Scientist: The target is a type II toxin-antitoxin system RelE/ParE family toxin from the Terrabacteria group, possibly just one domain.

Target sequence: MIVPKSVARDLKKLPRGDIARLFGTLESLASDPRPPGCVKLKTKDLGEYRVRVGSYRILYDIDDGELAVAIIAVKRRAEDTYKK

Starting nanobody, numbered sequentially: EVKLVESGGGLVQPGGSLRLSCAASGSGTRTFTTGWYRQTPGKQRDLVADIFLGIDPNYGDSVKGRFTISRDNTKNTVYLQMNSLKPEDTAVYYCYGTGSDGRDYWGQGTQVTVSS

Structure prediction before any mutation:
């Protein structure tokens, strides 16, 4: 699994409970890159796949040839800005 | 639960090197920050080094440039390479980890003694 330093720095800023949940999902992606609930994105500008974790989404690419997952971004879901 | 086990401590001459290992074991829980604190008798534990997600290290000022922390993700093990050791590095070194369950875990400690 490849996690850019910029993503690691963004994760450090989050509440500790959110980091723990996101980390659990990141570790799971390393062994199962297409879990139930993953979504293949039609536009590749934001990565090939997305999974949701609480109020966050993880954007990532899968390299089946190298058996690797590359994390692109961890973003807060749009609902946090619109409140439901 | 996570169990952290340190190894690699011992007696070494000034200017020498040691490599500490911290192996994490336990069902279902992994650590996202792992590292070492050290303590001399009568003093507080001081941060030596930690590493976030196995990729983003942080060092105490007194060890920068001499110590290197790294993680072997395949073995769930974190290493501390200690070079250019000084008598003031003498301490009990404790492995420390923050788990995916949000809890803190500590190892039993390993003694490092730097003396001629």
């Amino acid at each position: 699994m490849i996690v850019p330093k910029s993503v690691a720095r963004d994760l450090k800023k989050l509440p500790r409970g959110d980091i723990a949940r996101l980390f659990g999902t990141l570790e799971s992606l390393a062994s199962d890159p297409r879990p139930p609930g993953c979504v293949k994105l039609k536009t590749k500008d934001l990565g090939e796949y997305r999974v949701r974790v609480g109020s966050y989404r993880i954007l990532y690419d899968i390299d089946d040839g190298e058996l690797a997952v590359a994390i692109i971004a961890v973003k807060r879901r749009a609902e946090d800005t619109y409140k439901k | 639960e996570v169990k952290l086990v340190e190894s690699g401590g011992g007696l070494v001459q000034p200017g020498g090197s040691l490599r500490l290992s911290c192996a994490a074991s336990g069902s279902g829980t992994r650590t996202f920050t792992t590292g070492w604190y050290r303590q001399t008798p009568g003093k507080q534990r001081d941060l030596v080094a930690d590493i976030f997600l196995g990729i983003d290290p942080n060092y105490g000022d007194s060890v920068k440039g001499r110590f290197t922390i790294s993680r072997d993700n395949t073995k769930n093990t974190v290493y501390l390479q200690m070079n250019s050791l000084k008598p003031e590095d003498t301490a009990v070194y404790y492995c420390y980890g923050t788990g995916s369950d949000g809890r803190d875990y500590w190892g039993q400690g390993t003694q490092v003694t730097v003396s001629s």

Colleague: All structures and binding outcomes here come from computation, not experiment.

Scientist: Round one makes F32Y, T98N and G102D. In CDR1, Phe32 rests on the target's Ile19, Ala20 and Phe23. In CDR3, Thr98 grazes the target's Arg16, and Gly102 forms a backbone hydrogen bond with it. Harmful or helpful?

Colleague: Harmful, the predictions say. No reliable binding arrangement emerges, so no edit can be singled out. The starting design remains our template, the best so far.

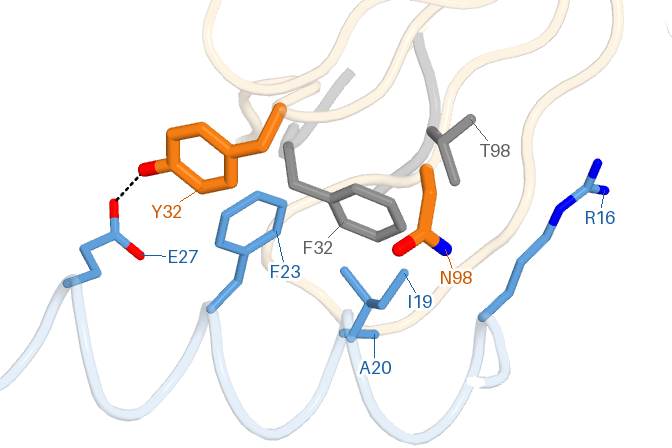
F32Y and T98N near target Arg16, Ile19 and Phe23, with old side chains gray, new ones orange and target residues blue. Only one of the repeated predictions is pictured each time, with dashes for its possible hydrogen bonds; the discussion ignores those that don't recur across predictions.

Scientist: Next come R30N and T98R. The binder's Arg30, in CDR1, lies against target Phe23 and salt-bridges to Glu27, while its Thr98 brushes Arg16. Is binding up, down or flat?

Colleague: Down, as modelled, with no trustworthy placement. Giving up a salt bridge while adding positive charge near Arg16 might be costly in this template.

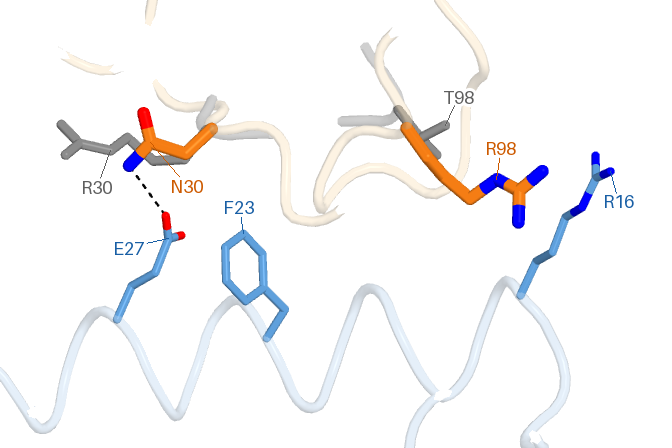
R30N and T98R with target Arg16, Phe23 and Glu27.

Scientist: In CDR2, Phe52 sits against the target's Ala8, Leu11, Lys12 and Ile19, and Leu53 against Ala8 and Phe23. Is binding gained or reduced with F52N and L53M?

Colleague: Reduced, by prediction, and the pose is uncertain. Small, polar asparagine probably covers that largely hydrophobic patch poorly, though methionine may contribute too.

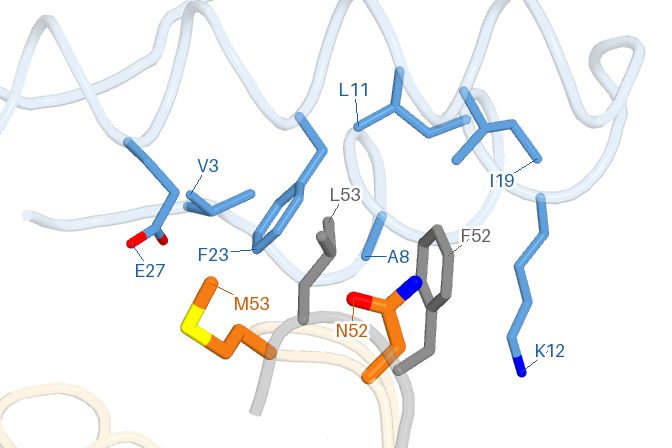
F52N and L53M, overlaid on the template's pose, near target Ala8, Leu11, Ile19 and Phe23.

Scientist: Any binding penalty from F52W, D56P and T98N? The binder's Phe52 covers that patch, Asp56 in CDR2 salt-bridges to target Lys12, and Thr98 skims Arg16.

Colleague: Yes, a predicted penalty, with no dependable pose. Tryptophan may be too bulky, or proline may distort the loop.

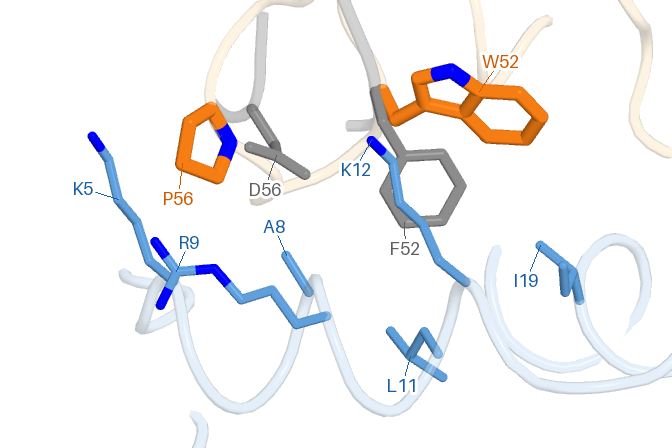
F52W and D56P, overlaid on the template's pose, near target Ala8, Arg9, Leu11 and Lys12.

Scientist: Now F32I, F52Y and G102A. Both binder phenylalanines touch target Ile19, and Gly102 has its backbone bond to Arg16. Do these harm or help?

Colleague: They harm, apparently: the model cannot place this variant convincingly. Isoleucine lacks a flat ring, and tyrosine brings a hydroxyl toward a hydrophobic surface; either could matter.

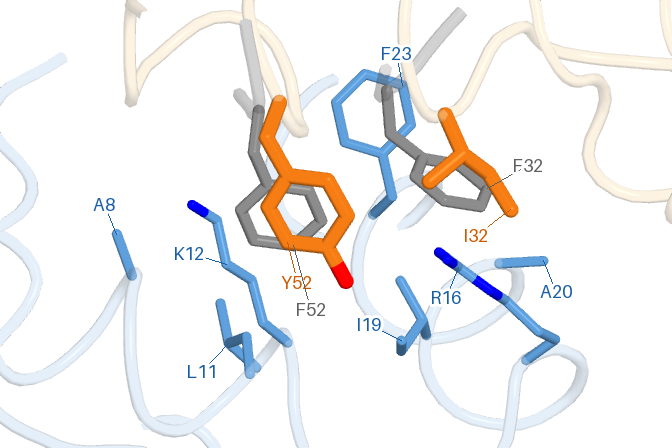
F52Y and F32I near target Leu11, Ile19 and Phe23.

Scientist: In CDR3, Gly99 just reaches target Ala20, and Asp104 salt-bridges to Arg16. Up, down or flat after G99T and D104E?

Colleague: Predicted binding is down, and the pose is unresolved. Glutamate keeps the charge, so I suspect its extra length or the loss of glycine's flexibility.

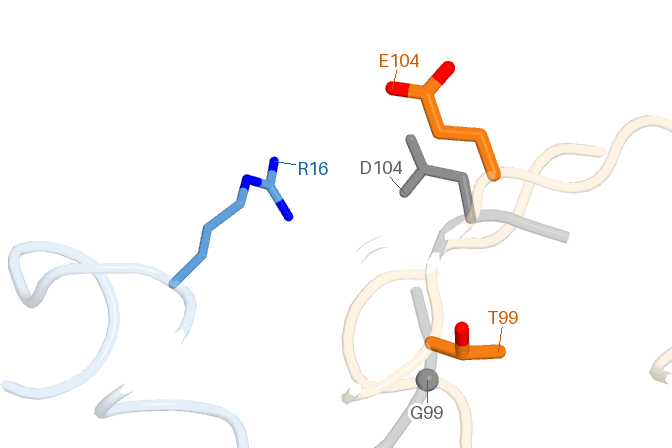
D104E and G99T with target Arg16.

Scientist: F32L and D104G change the binder's ring on target Ile19, Ala20 and Phe23, and its acid paired with Arg16. Binding gained or reduced?

Colleague: Reduced in the model, without a credible pose. Glycine cannot form the salt bridge, and leucine may replace the ring imperfectly.

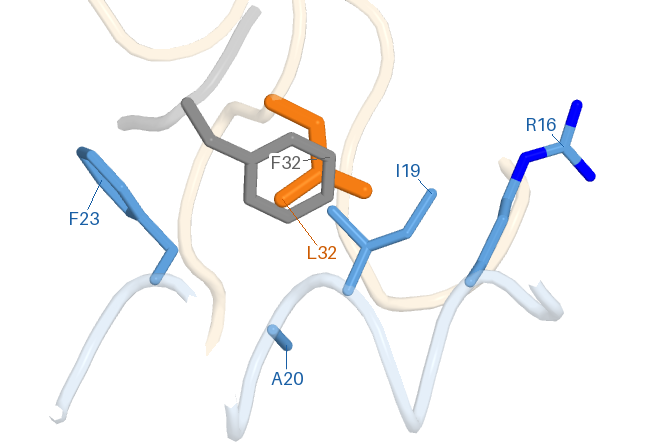
F32L near target Ile19, Ala20 and Phe23.

Scientist: Is there a penalty from F32Q and F52M? These binder rings together cover the target from Ala8 and Leu11 to Ile19 and Phe23.

Colleague: Yes, a computed one, again with no settled pose. Flexible chains probably fit this surface less snugly than rigid rings. The template is still the starting design.

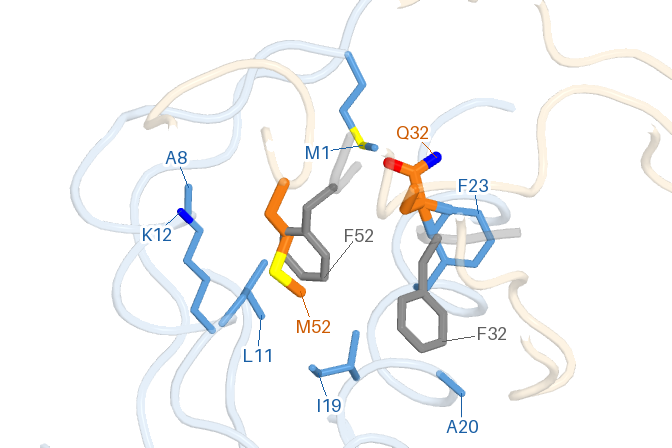
F32Q and F52M near target Ala8, Leu11, Ile19 and Phe23.

Scientist: This round pairs R30N with G102D. The binder's Arg30 contacts target Phe23 and Glu27, and Gly102 has its backbone bond to Arg16. Harmful or helpful?

Colleague: Helpful, the predictions say, and both edits enter the template. Asn30 packs against Phe23 and Glu27 and hydrogen-bonds to Glu27, including through backbone. Asp102 salt-bridges to Arg16 and touches Ala20. Polar bonds plausibly compensate for the lost Glu27 salt bridge, while Arg16 gains another acidic partner. Both edits appeared in losing combinations, so their company evidently matters.

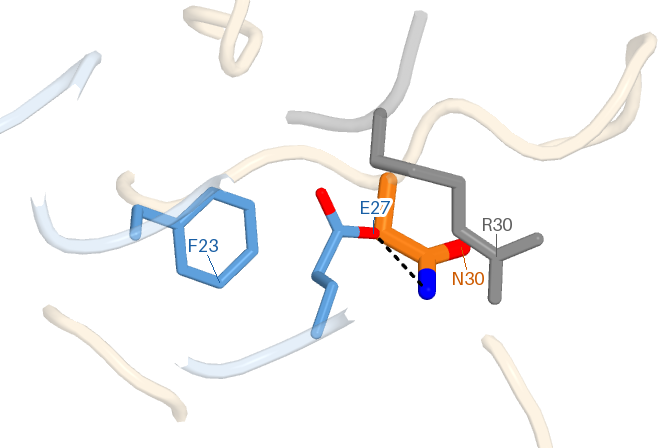
R30N with target Phe23 and Glu27.

Scientist: Then D56I and T98R. The binder's Asp56 pairs with target Lys12, and Thr98 now rests against Arg16. Is binding up, down or flat?

Colleague: Up, as modelled, and both join the template. Ile56 packs against target Ala8 and Arg9, and neighbouring Ile55 picks up Lys5. Broader packing along that helix may outweigh the lost salt bridge. Arg98 lies against Arg16 despite their like charges, perhaps buffered by the binder's Asp102 and Asp104.

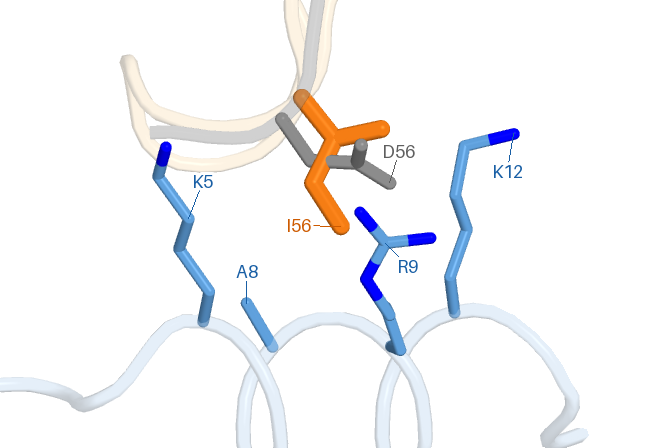
D56I with target Lys5, Ala8, Arg9 and Lys12.

Scientist: The binder's Leu53 touches target Ala8 and Phe23, and Arg98 lies beside Arg16. Is binding gained or reduced with L53W and R98D?

Colleague: Greatly reduced, by prediction, with no reliable pose. An acid near Arg16 sounds attractive, but it may repel the binder's nearby aspartates, and tryptophan may overfill leucine's space.

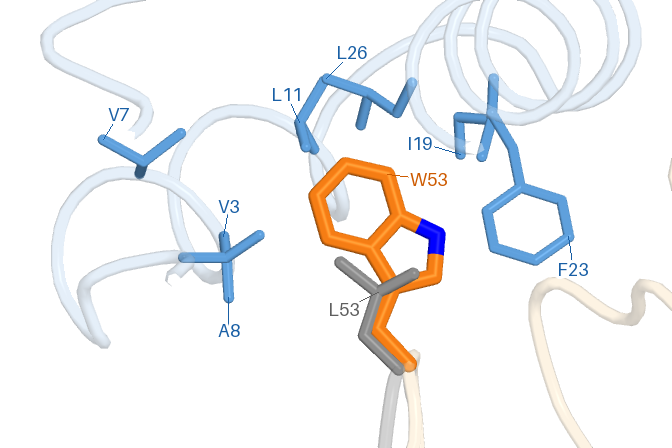
L53W, overlaid on the template's pose, near target Ala8, Leu11 and Phe23.

Scientist: Any penalty from I56V and D102G? The binder's Ile56 contacts target Ala8 and Arg9, while Asp102 pairs with Arg16 and touches Ala20.

Colleague: Yes, a large predicted one, and the placement becomes doubtful. Glycine gives up the charge pairing, possibly leaving Arg98's repulsion less compensated, and valine offers less packing surface.

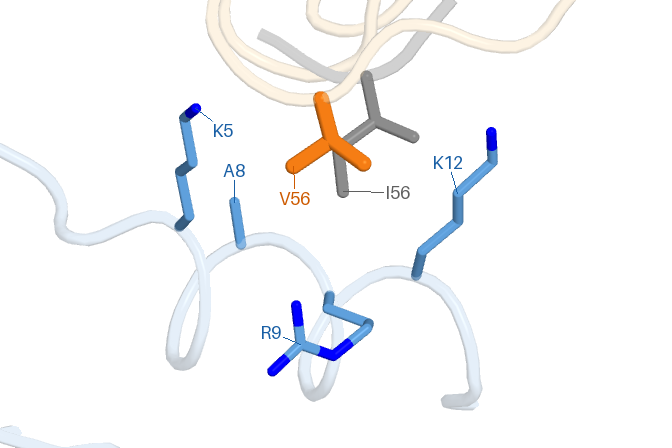
I56V with target Lys5, Ala8, Arg9 and Lys12.

Scientist: In CDR1, Thr31 grazes target Phe23, Phe32 covers Ile19, Ala20 and Phe23, and Thr33 has no consistent target contact. Are T31F, F32Y and T33L harmful or helpful?

Colleague: Helpful in the model, and all three enter the template. Tyr32 keeps the same partners, Phe31 still only grazes Phe23, and Leu33 makes no lasting contact. Elsewhere, the binder's Asp102 gains a backbone hydrogen bond with Arg16, while Ser100 loses its packing on Phe23. These contacts don't clearly explain the gain; the loops may have shifted.

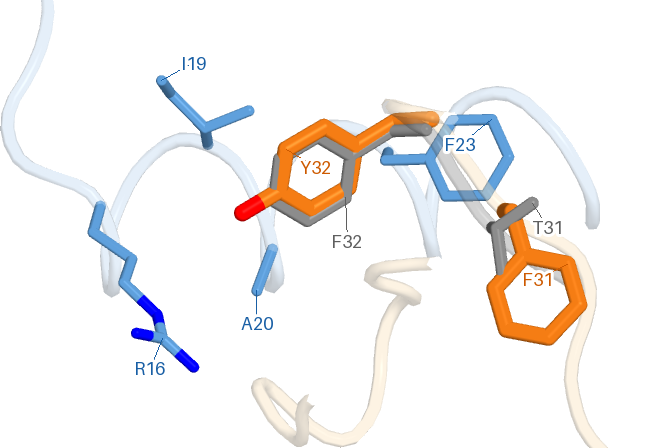
F32Y and T31F near target Ile19, Ala20 and Phe23.

Scientist: Up, down or flat after F52V and L53W? The binder's Phe52 spans target Ala8, Leu11, Lys12 and Ile19, with Leu53 on Ala8 and Phe23.

Colleague: Predicted binding is far down, with no convincing pose. Shrinking one side chain while enlarging its neighbour probably spoils the fit against the helices.

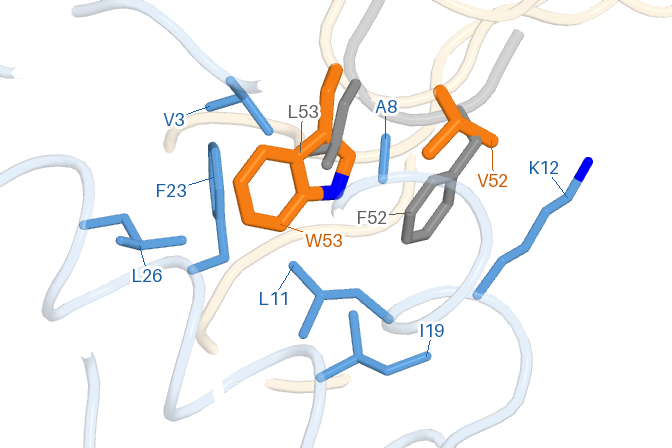
L53W and F52V near target Ala8, Leu11, Ile19 and Phe23.

Scientist: The binder's Tyr32 covers target Ile19, Ala20 and Phe23, and Arg98 lies against Arg16. Is binding gained or reduced with Y32W and R98Y?

Colleague: Sharply reduced, the predictions say. Trp32 keeps those partners and also reaches Arg16, which Tyr98 touches too. But the binder's Asp102 loses its salt bridge, backbone bond and packing with Arg16. The bulky rings seem to crowd out a more valuable interaction.

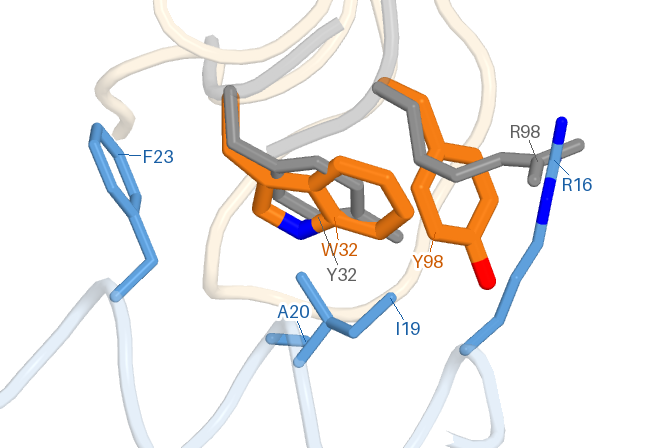
Y32W and R98Y with target Arg16, Ile19, Ala20 and Phe23.

Scientist: Any penalty from R98Q and S100R? In CDR3, Arg98 sits beside target Arg16, and Ser100 lightly touches Ala20, Phe23 and Gly24.

Colleague: Essentially none is predicted, and no bonus either, so the template stays. Gln98 packs against Arg16 without the repulsion, and Arg100 touches Gly24 and salt-bridges to Glu27. However, Asp102 stops packing against Arg16, so gains and losses may cancel.

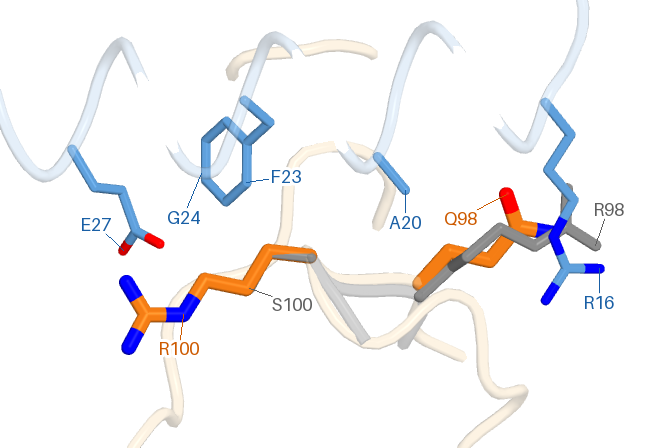
S100R and R98Q with target Arg16, Gly24 and Glu27.

Scientist: The binder's Ile55 contacts target Val3, Lys5 and Ala8, while Asp102 holds Arg16 and touches Ala20. Are I55V and D102G harmful or helpful?

Colleague: Harmful, as computed. Val55 only brushes its partners, and Gly102 keeps just the backbone bond to Arg16. Both the shorter reach and the missing salt bridge could contribute.

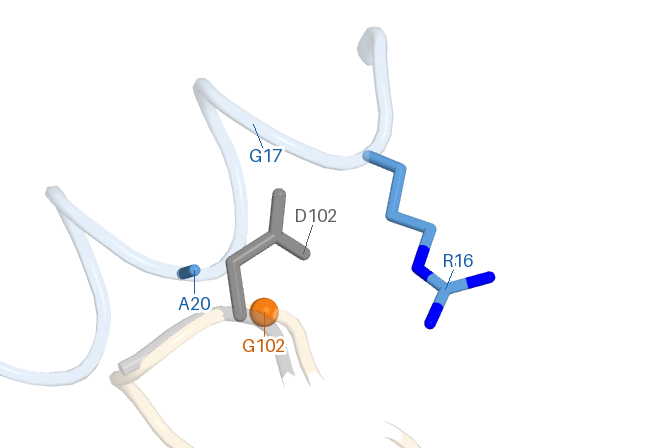
D102G with target Arg16, Gly17 and Ala20.

Scientist: Now Y32T, F52I and D104S. The binder's Tyr32 and Phe52 cover the target's hydrophobic surface around Ile19, and Asp104 pairs with Arg16. Up, down or flat?

Colleague: Far down in the predictions, with no dependable pose. Both rings and a salt-bridging acid go at once, and any of those losses could be responsible.

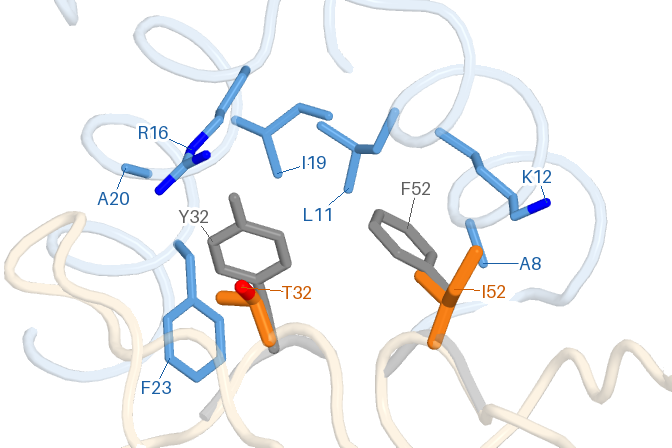
F52I and Y32T, overlaid on the template's pose, near target Leu11, Ile19 and Phe23.

Scientist: Which design is best overall?

Colleague: The template carrying R30N, T31F, F32Y, T33L, D56I, T98R and G102D. It is predicted to bind far better than the start, with a confidently modelled interface.

Its sequence: EVKLVESGGGLVQPGGSLRLSCAASGSGTNFYLTGWYRQTPGKQRDLVADIFLGIIPNYGDSVKGRFTISRDNTKNTVYLQMNSLKPEDTAVYYCYGRGSDDRDYWGQGTQVTVSS

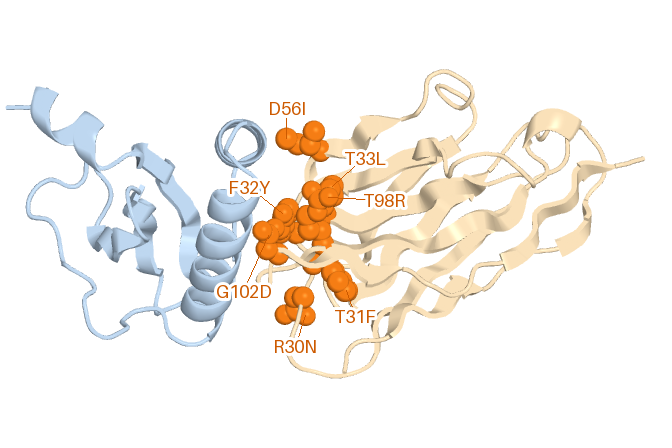
The final complex, target pale blue and binder pale orange, with side chains that differ from the start as orange spheres.

Scientist: What does this target want from a binder?

Colleague: The predictions favor close hydrophobic packing against its helices. That means a phenylalanine or tyrosine at binder position 32 over target Ile19, Ala20 and Phe23, and Phe52 with Leu53 over the neighbouring surface around Ala8 and Leu11. The binder's Ile55 and Ile56 extend that packing toward target Val3, Lys5 and Arg9.

They also favor aspartates at binder positions 102 and 104 for the target's Arg16, with arginine or glutamine tolerated at 98. The binder's Asn30 suits target Glu27 through hydrogen bonding.

The predictions discourage replacing Phe52, removing the ring at 32, putting tryptophan at 32 or 53, shortening the isoleucines, or losing either aspartate. Every round combined edits, though, so these preferences are inferred from combinations rather than isolated changes.